User: What is the target, and where does this nanobody sit on it?

Target sequence: MKAVIFDLDGTLVHSAPDIHAAANVMLSHAGRDPVTLEQVIGFVGNGIEKLVERCLRATGGVPDDLTPHYAQMNRAYARDLTTLTRLFDGVRETLDMLDLPMALCTNKPEIPARDLCDQLDLTRYFDVITGGDSTPAKKPDPLPLVHTTVALGLTVEECLYVGDSVTDFRTARAAEMSFAYFTGGYQPTPVEGLRPEECFDTWHGLDLSRYA

Starting nanobody (VHH): EVQLVESGGGLVQPGGSLRLSCAASGFDFDLWFMSWVRQAPGKGLEWVATILQDNDNKYYVDSVKGRFTISRDNAKKSLYLQMNSLRAEDTAVYYCARGGTFGSGGTFSVHFRHRGQGTLVTVSS

The two are predicted to dock like this:
């Protein structure tokens, strides 16, 4: 293991409360009822476009043109990007203890991912940030994860991927990369095929080399 | 323990040249991107240049392009900055830093986990 690649939302940061607030601003402008935090947690992970679509479907149906809703969601989220967002307990300490190159691979668009990292003092840990719009494909396609390894100057066998969802699991399997799974994130249902030895429940005292 | 020790700073006239060096120890130098950042008197940190694991991939802030060359010697665990055509605005403390944020948009950070103590470059007549 020569590098660690992380998912962002639901893995390093509890970002769902700010995403929820922004989604409800977008829904209010669309004349829709609000969604719950639990619904948003279930909608996060496949990129902002899918999140908006899921929110609209849950509140009366998906219109023919999603463009104004994407724009409103982006605007609302950018305004309050980290008001409620916090690192999960133990994350800062784990990142401080790792003496390896690190990167992000997230379906969040690259600009808001960088802005979130800047605001939460996370940017100093990462040599590469790959967003949902950094390559032609999003997770669970292996391309963004493979792209991240190439940008690090490494191979998939030299990297560990850390995530919290079935999307992350499928990405790691498709890339043939070692995987560590955080159970405290945004996956409410079991991930079929995930082994218990790939899982961790807490960042405190974590040795990531055990998963590589 | 990670150590980064800069040298090669000094007083130079405008239009002159200096070569900065950074001796690295306590980590696998070949694995890491390396960067130079600088701090002008009374100002914040400014990113100057980043080099990936080899000498083929180099990135510079616009104000130094064509004048500065970043390089590395992995056998010697050393990072270099060749500074030519120096200007008064290049006056700063120059820091060697381990790592460097790289992305599809070419965005670079001044926030590093490990940075040396710096070497002063003064460009004055």
């Amino acid at each position: 293991m020569k590098a660690v690649i992380f998912d962002l939302d639901g893995t390093l940061v509890h970002s769902a409360p700010d995403i929820h607030a922004a989604a409800n601003v977008m829904l209010s402008h669309a004349g829709r009822d609000p969604v719950t935090l639990e619904q948003v947690i279930g909608f996060v992970g496949n990129g902002i476009e899918k999140l908006v679509e899921r929110c609209l479907r849950a509140t009366g149906g998906v219109p023919d043109d999603l463009t104004p809703h994407y724009a409103q969601m982006n605007r609302a989220y950018a305004r309050d990007l980290t008001t409620l967002t916090r690192l999960f307990d133990g994350v800062r300490e784990t990142l401080d203890m790792l003496d390896l190159p690190m990167a992000l691979c997230t379906n969040k668009p690259e600009i808001p991912a960088r802005d979130l990292c800047d605001q939460l003092d996370l940017t100093r840990y990462f040599d590469v940030i790959t967003g949902g719009d950094s390559t032609p494909a999003k997770k669970p396609d292996p391309l963004p994860l493979v792209h991240t390894t190439v940008a690090l100057g490494l191979t998939v066998e030299e990297c560990l991927y850390v995530g919290d969802s079935v999307t992350d699991f499928r990405t790691a399997r498709a890339a043939e990369m070692s995987f560590a799974y955080f159970t405290g994130g945004y996956q409410p249902t079991p991930v079929e095929g995930l082994r218990p030895e790939e899982c961790f429940d807490t960042w405190h005292g974590l040795d990531l080399s055990r998963y590589a | 323990e990670v150590q980064l020790v800069e040298s090669g700073g000094g007083l130079v006239q405008p239009g002159g040249s200096l070569r900065l060096s950074c001796a690295a120890s306590g980590f696998d130098f070949d694995l890491w991107f390396m960067s130079w950042v600088r701090q002008a008197p009374g100002k914040g940190l400014e990113w100057v240049a980043t080099i990936l694991q080899d000498n083929d991939n180099k990135y510079y802030v616009d104000s130094v392009k064509g004048r500065f060359t970043i390089s590395r010697d992995n056998a010697k665990k050393s990072l270099y900055l060749q500074m030519n055509s120096l200007r008064a605005e290049d006056t700063a403390v120059y820091y060697c830093a381990r790592g460097g944020t790289f992305g599809s948009g070419g965005t670079f950070s001044v926030h590093f986990r490990h940075r040396g103590q710096g070497t002063l470059v003064t460009v004055s007549s």

Expert: The target is phosphoglycolate phosphatase from Litoreibacter. The site spans its L98 to P101 loop, the F126 to I129 stretch leading into a strand, and nearby helix residues including R114, T123, R124 and L152. Numbering is sequential along each chain, with no antibody scheme.

The binder's CDR1 rests against target P101 and D127, CDR2 reaches target L152, and CDR3 supplies most of the hydrogen bonds. All structures and outcomes here are computed predictions, assessed at the interface rather than measured.

User: What does F102->L in the binder's CDR3 do?

Expert: It ranks better than the start and becomes the incumbent, the design that further mutations build on. F102 makes backbone-to-backbone hydrogen bonds with target D127 and I129. L102 keeps the first and trades the second for a bond from its backbone to target R114, while binder T101 gains packing against target F126. The smaller side chain may let the loop settle differently.

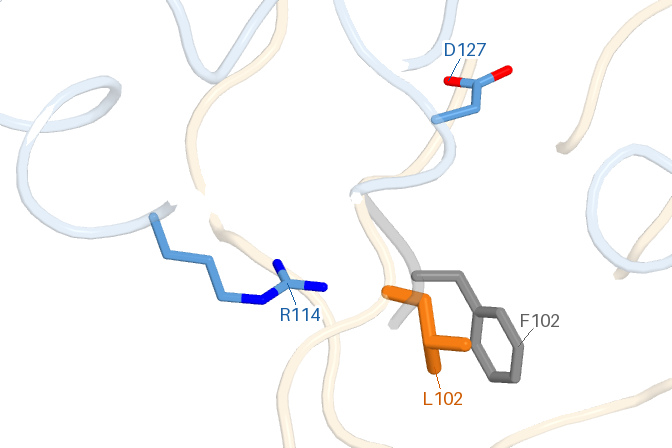
F102->L near target R114 and D127, with the old side chain gray, the new one orange and target residues blue. In every panel, a dashed line is a polar contact in that particular model; the text goes by what most predictions agree on, which may be fewer bonds.

User: What about F33->R in CDR1 with T101->R and S104->P in CDR3?

Expert: Predicted affinity falls sharply. In the incumbent, F33 lies against target D127 and L152, S104 hydrogen-bonds to target E110, and T101 bonds to the backbone of target T123 and F126. The variant has no reliable pose, so its contacts cannot assign blame.

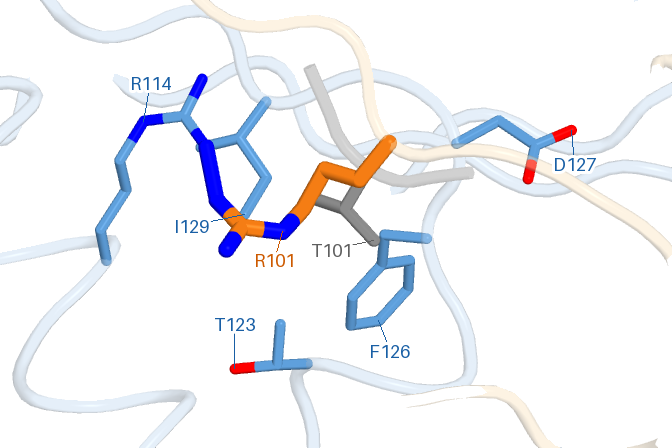
T101->R near target T123, F126 and I129.

User: And T101->K alone?

Expert: It ranks far worse, and its placement is uncertain. Threonine offers a hydroxyl to the target backbone while fitting against target T123, F126 and I129. A long, charged lysine probably cannot do both jobs in that space.

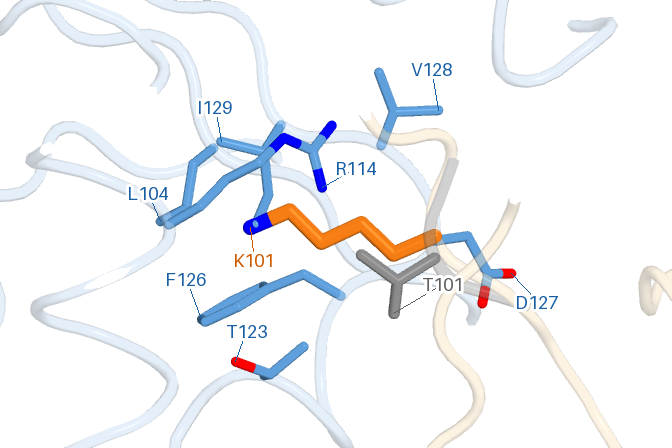
T101->K overlaid on the earlier pose, near target T123, F126 and I129.

User: How do W32->F and F33->R in CDR1 fare with G100->V in CDR3?

Expert: The combination is computed to be highly unfavorable. Binder W32 normally covers target D99, L100 and P101, and the G100 backbone bonds to target D127. A smaller ring could lose coverage and valine could crowd the backbone, but without a dependable pose these remain guesses.

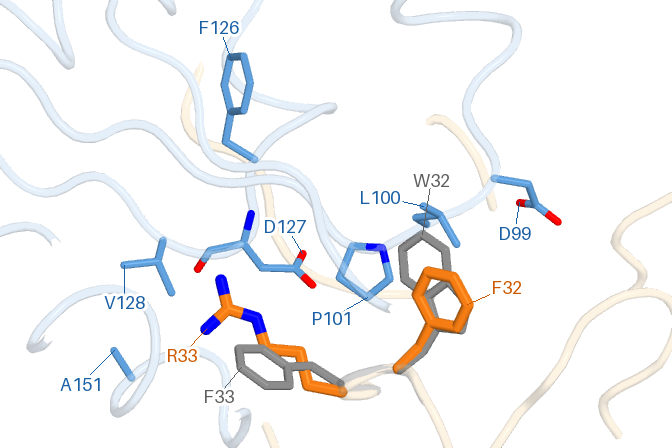
W32->F and F33->R overlaid on the earlier pose, near target P101 and D127.

User: What happens with W32->V and, in CDR3, G99->K?

Expert: They are predicted to diminish binding greatly, leaving no convincing pose. Valine lacks tryptophan's broad surface for the target loop. Binder G99 only grazes target D127, and lysine may not fit there despite its complementary charge. Either mutation could be responsible.

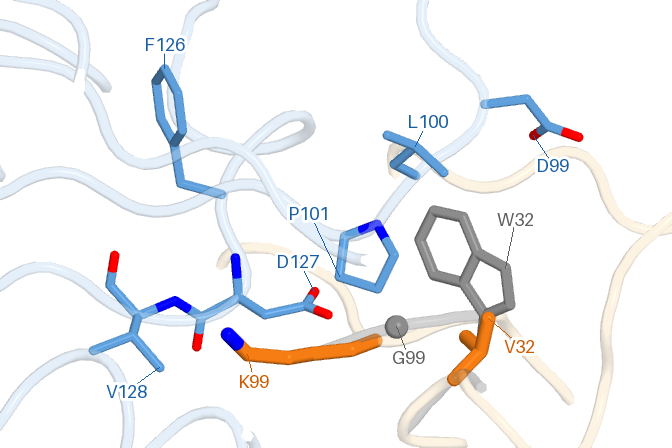
W32->V and G99->K overlaid on the earlier pose, near target L100, P101 and D127.

User: What does F33->R do by itself?

Expert: It ranks about level, so the incumbent keeps F33. Arginine gives up packing against target L152 but still lies along target D127, adding a salt bridge to it and hydrogen bonds to the backbone of target D127 and A151. Polar gains seem to offset the lost hydrophobic contact. This suggests that the earlier losses involving F33->R come from its companions or from the combinations.

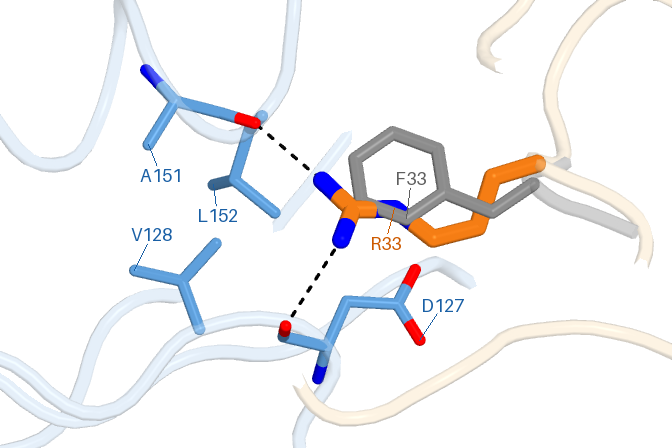
F33->R near target D127, A151 and L152.

User: How about binder F27->Y in CDR1 with R98->D in CDR3?

Expert: This variant ranks far worse and cannot be placed reliably. F27 only brushes target D99, whereas R98 forms a salt bridge with it. Putting one acid opposite another is the likelier problem, although the pair does not isolate it.

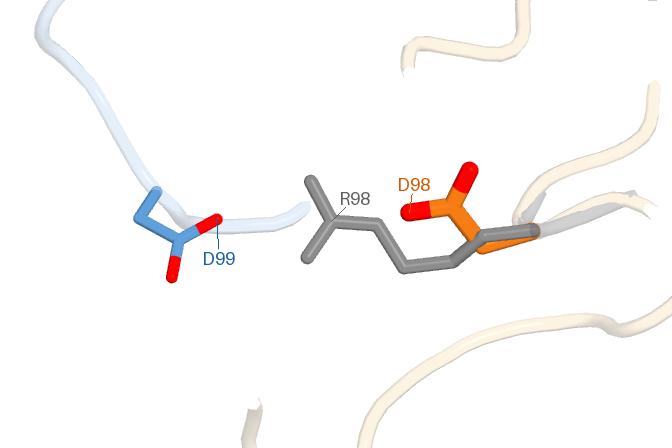
R98->D overlaid on the earlier pose, near target D99.

User: What comes of G100->S?

Expert: Predicted affinity falls steeply, and no clear pose emerges. Glycine's backbone hydrogen bond to target D127 may require a close approach or a loop shape that even serine's small side chain disrupts.

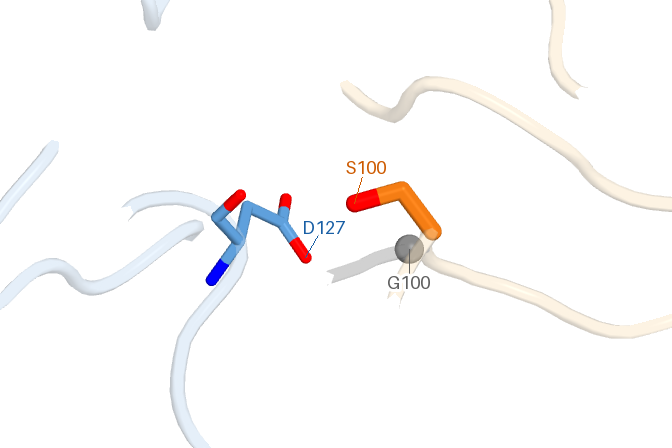
G100->S overlaid on the earlier pose, near target D127.

User: And F33->L with R113->F in CDR3?

Expert: Together they are computed to be strongly unfavorable, with no trustworthy pose. Binder R113 hydrogen-bonds to the backbone of target D96 and L98 and rests against target R124 and Y125. Phenylalanine might pack there but cannot donate those bonds. Leucine also removes the ring at binder position 33, so both may contribute.

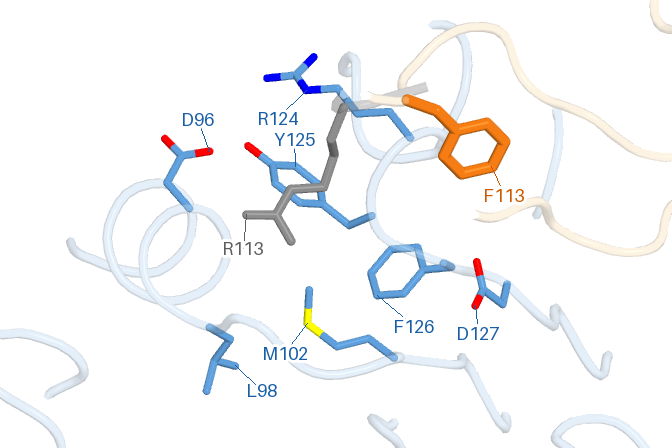
R113->F overlaid on the earlier pose, near target D96, L98, R124 and Y125.

User: How does F33->N compare?

Expert: It ranks far below the incumbent, with its placement unresolved. Phenylalanine and arginine both pack along target D127 and reach the helix end at target A151 or L152. Asparagine is probably too short, which suggests that reach matters more here than aromaticity.

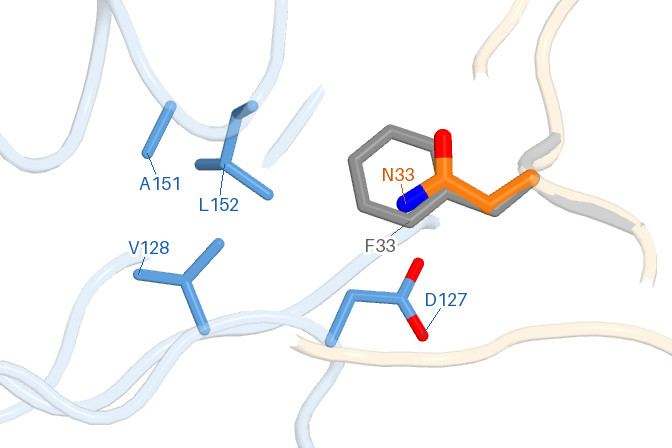
F33->N overlaid on the earlier pose, near target D127 and L152.

User: What about binder R98->Y?

Expert: It is predicted to diminish binding severely. Tyrosine is large and can hydrogen-bond, but lacks the charge for a salt bridge with target D99. The modelled pose is too uncertain to reveal any substitute contact.

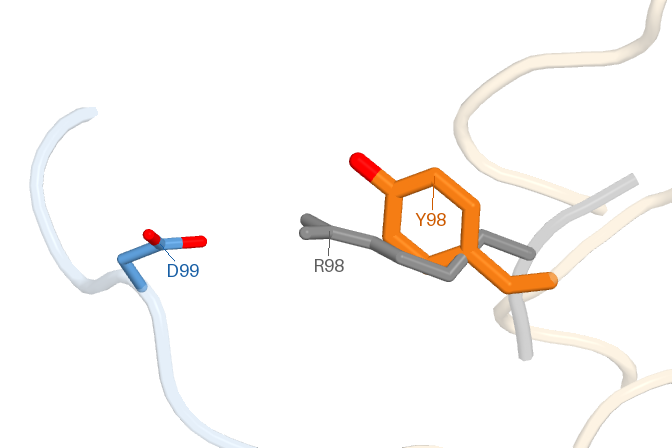
R98->Y near target D99.

User: And R98->M?

Expert: It also ranks far worse, without a settled pose. Methionine keeps much of arginine's length and flexibility but is neutral. Taken with the aspartate and tyrosine variants, this points to a need for positive charge opposite target D99.

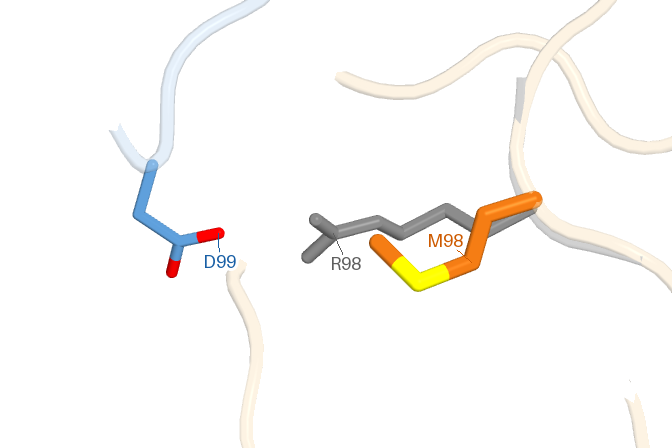
R98->M overlaid on the earlier pose, near target D99.

User: What do D28->S in CDR1 and Q53->R in CDR2 do?

Expert: Predicted affinity rises, and both join the incumbent. Q53 hydrogen-bonds to the backbone of target L152, whereas the longer R53 bonds to the backbone of target G153 and packs against that residue. Binder F33 also regains packing against target V128. Position 28 has no consistent target contact either way, making arginine the more plausible contributor, though that is unproven.

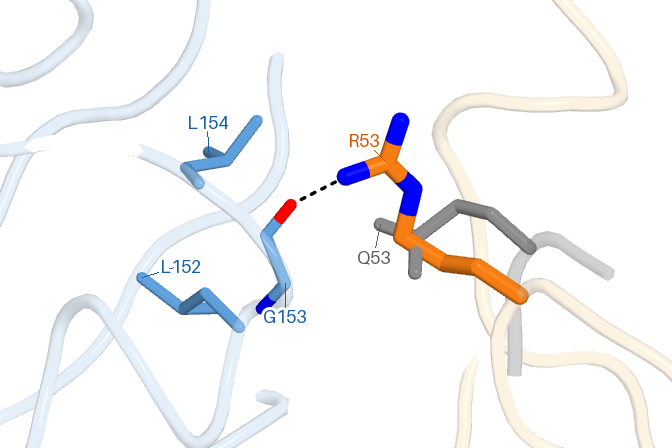
Q53->R near target L152, G153 and L154.

User: How about G105->D, V110->D and H111->K, all in CDR3?

Expert: They are predicted to boost binding, and all three are carried forward. Position 105 loses a faint contact with target E110, 110 has no lasting contact before or after, and 111 still only skims target R124. Elsewhere, binder S104 loses its bond to target E110. The L102 backbone, which has shifted back to target I129 in the previous incumbent, again trades that bond for one to target R114. These contacts do not readily explain the gain.

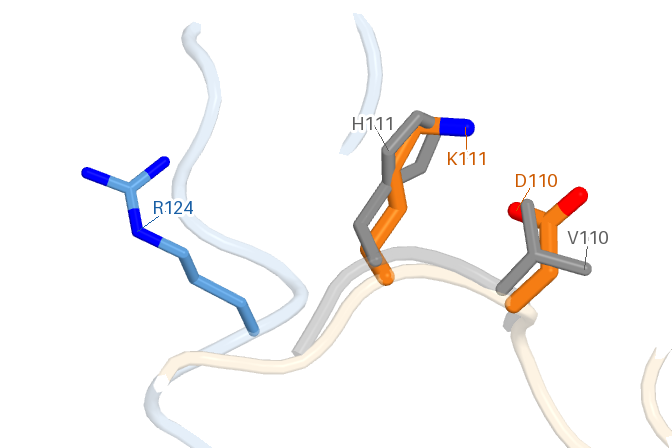
H111->K and V110->D, with target R124.

User: What happens with G103->D and S109->K in CDR3?

Expert: The variant ranks worse, so the incumbent stands. G103 and S109 make only glancing contact with target R114 and T123, respectively. D103 now forms a salt bridge with target R114, while K109 forms one with target D118 and packs against target T123. The costs of stripping water from these charges or replacing a flexible glycine may outweigh the new contacts.

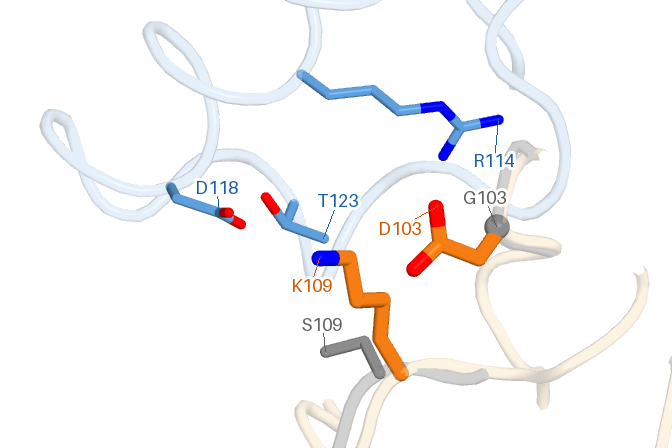
G103->D and S109->K near target R114, D118 and T123.

User: And R53->Q with G103->T?

Expert: That pair is computed to be very unfavorable. Position 53 shifts its bond from the backbone of target G153 back to that of L152. T103, like glycine, scarcely meets target R114, and binder K111 gains packing against target R124. The contacts hardly account for so large a loss. Both variants replacing G103 do poorly, hinting that the loop prefers glycine, but neither isolates it.

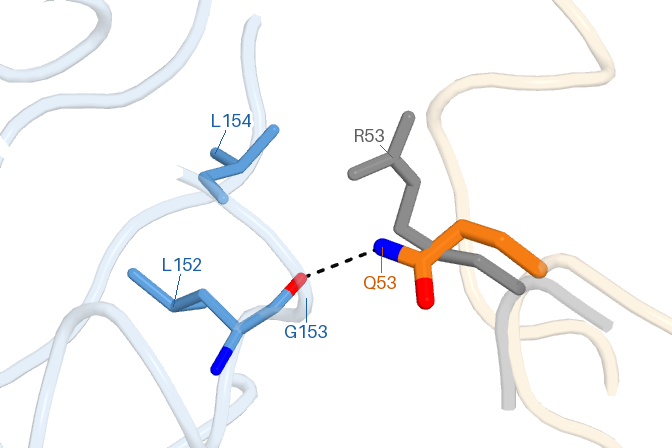
R53->Q near target L152, G153 and L154.

User: Which design comes out best overall?

Expert: The incumbent carrying D28->S, Q53->R, F102->L, G105->D, V110->D and H111->K ranks far better than the start, and its interface is predicted with confidence.

Final sequence: EVQLVESGGGLVQPGGSLRLSCAASGFSFDLWFMSWVRQAPGKGLEWVATILRDNDNKYYVDSVKGRFTISRDNAKKSLYLQMNSLRAEDTAVYYCARGGTLGSDGTFSDKFRHRGQGTLVTVSS

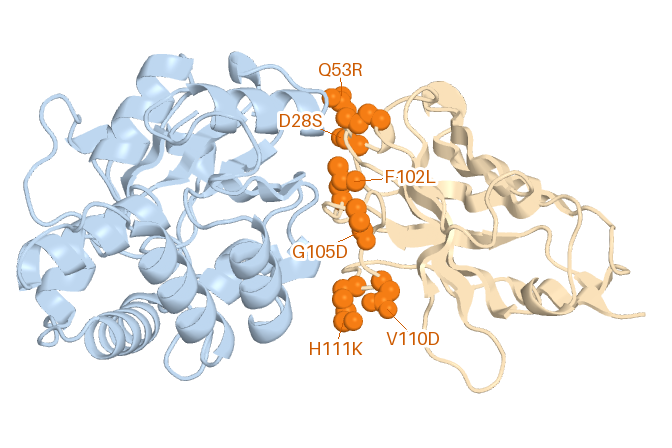
The whole final complex, with the target pale blue, the binder pale orange and side chains that differ from the start as orange spheres.

User: What does this target want from a binder?

Expert: The predictions favor a CDR3 that hydrogen-bonds to exposed target backbone and offers a positive charge to target D99. On the binder, that means R98 for the salt bridge, G100 for a close approach to target D127, compact T101 for its hydroxyl, and leucine over phenylalanine at 102. Position 33 suits a large side chain, either phenylalanine or arginine. Aromatic W32, flexible G103 and the hydrogen-bond donors R53 and R113 also appear favored, though that evidence comes from combined mutations.

The predictions disfavor removing the positive charge at binder position 98, adding a side chain at 100, placing long cationic residues at 101 or shortening 33. Extra salt bridges alone do not ensure a better ranking.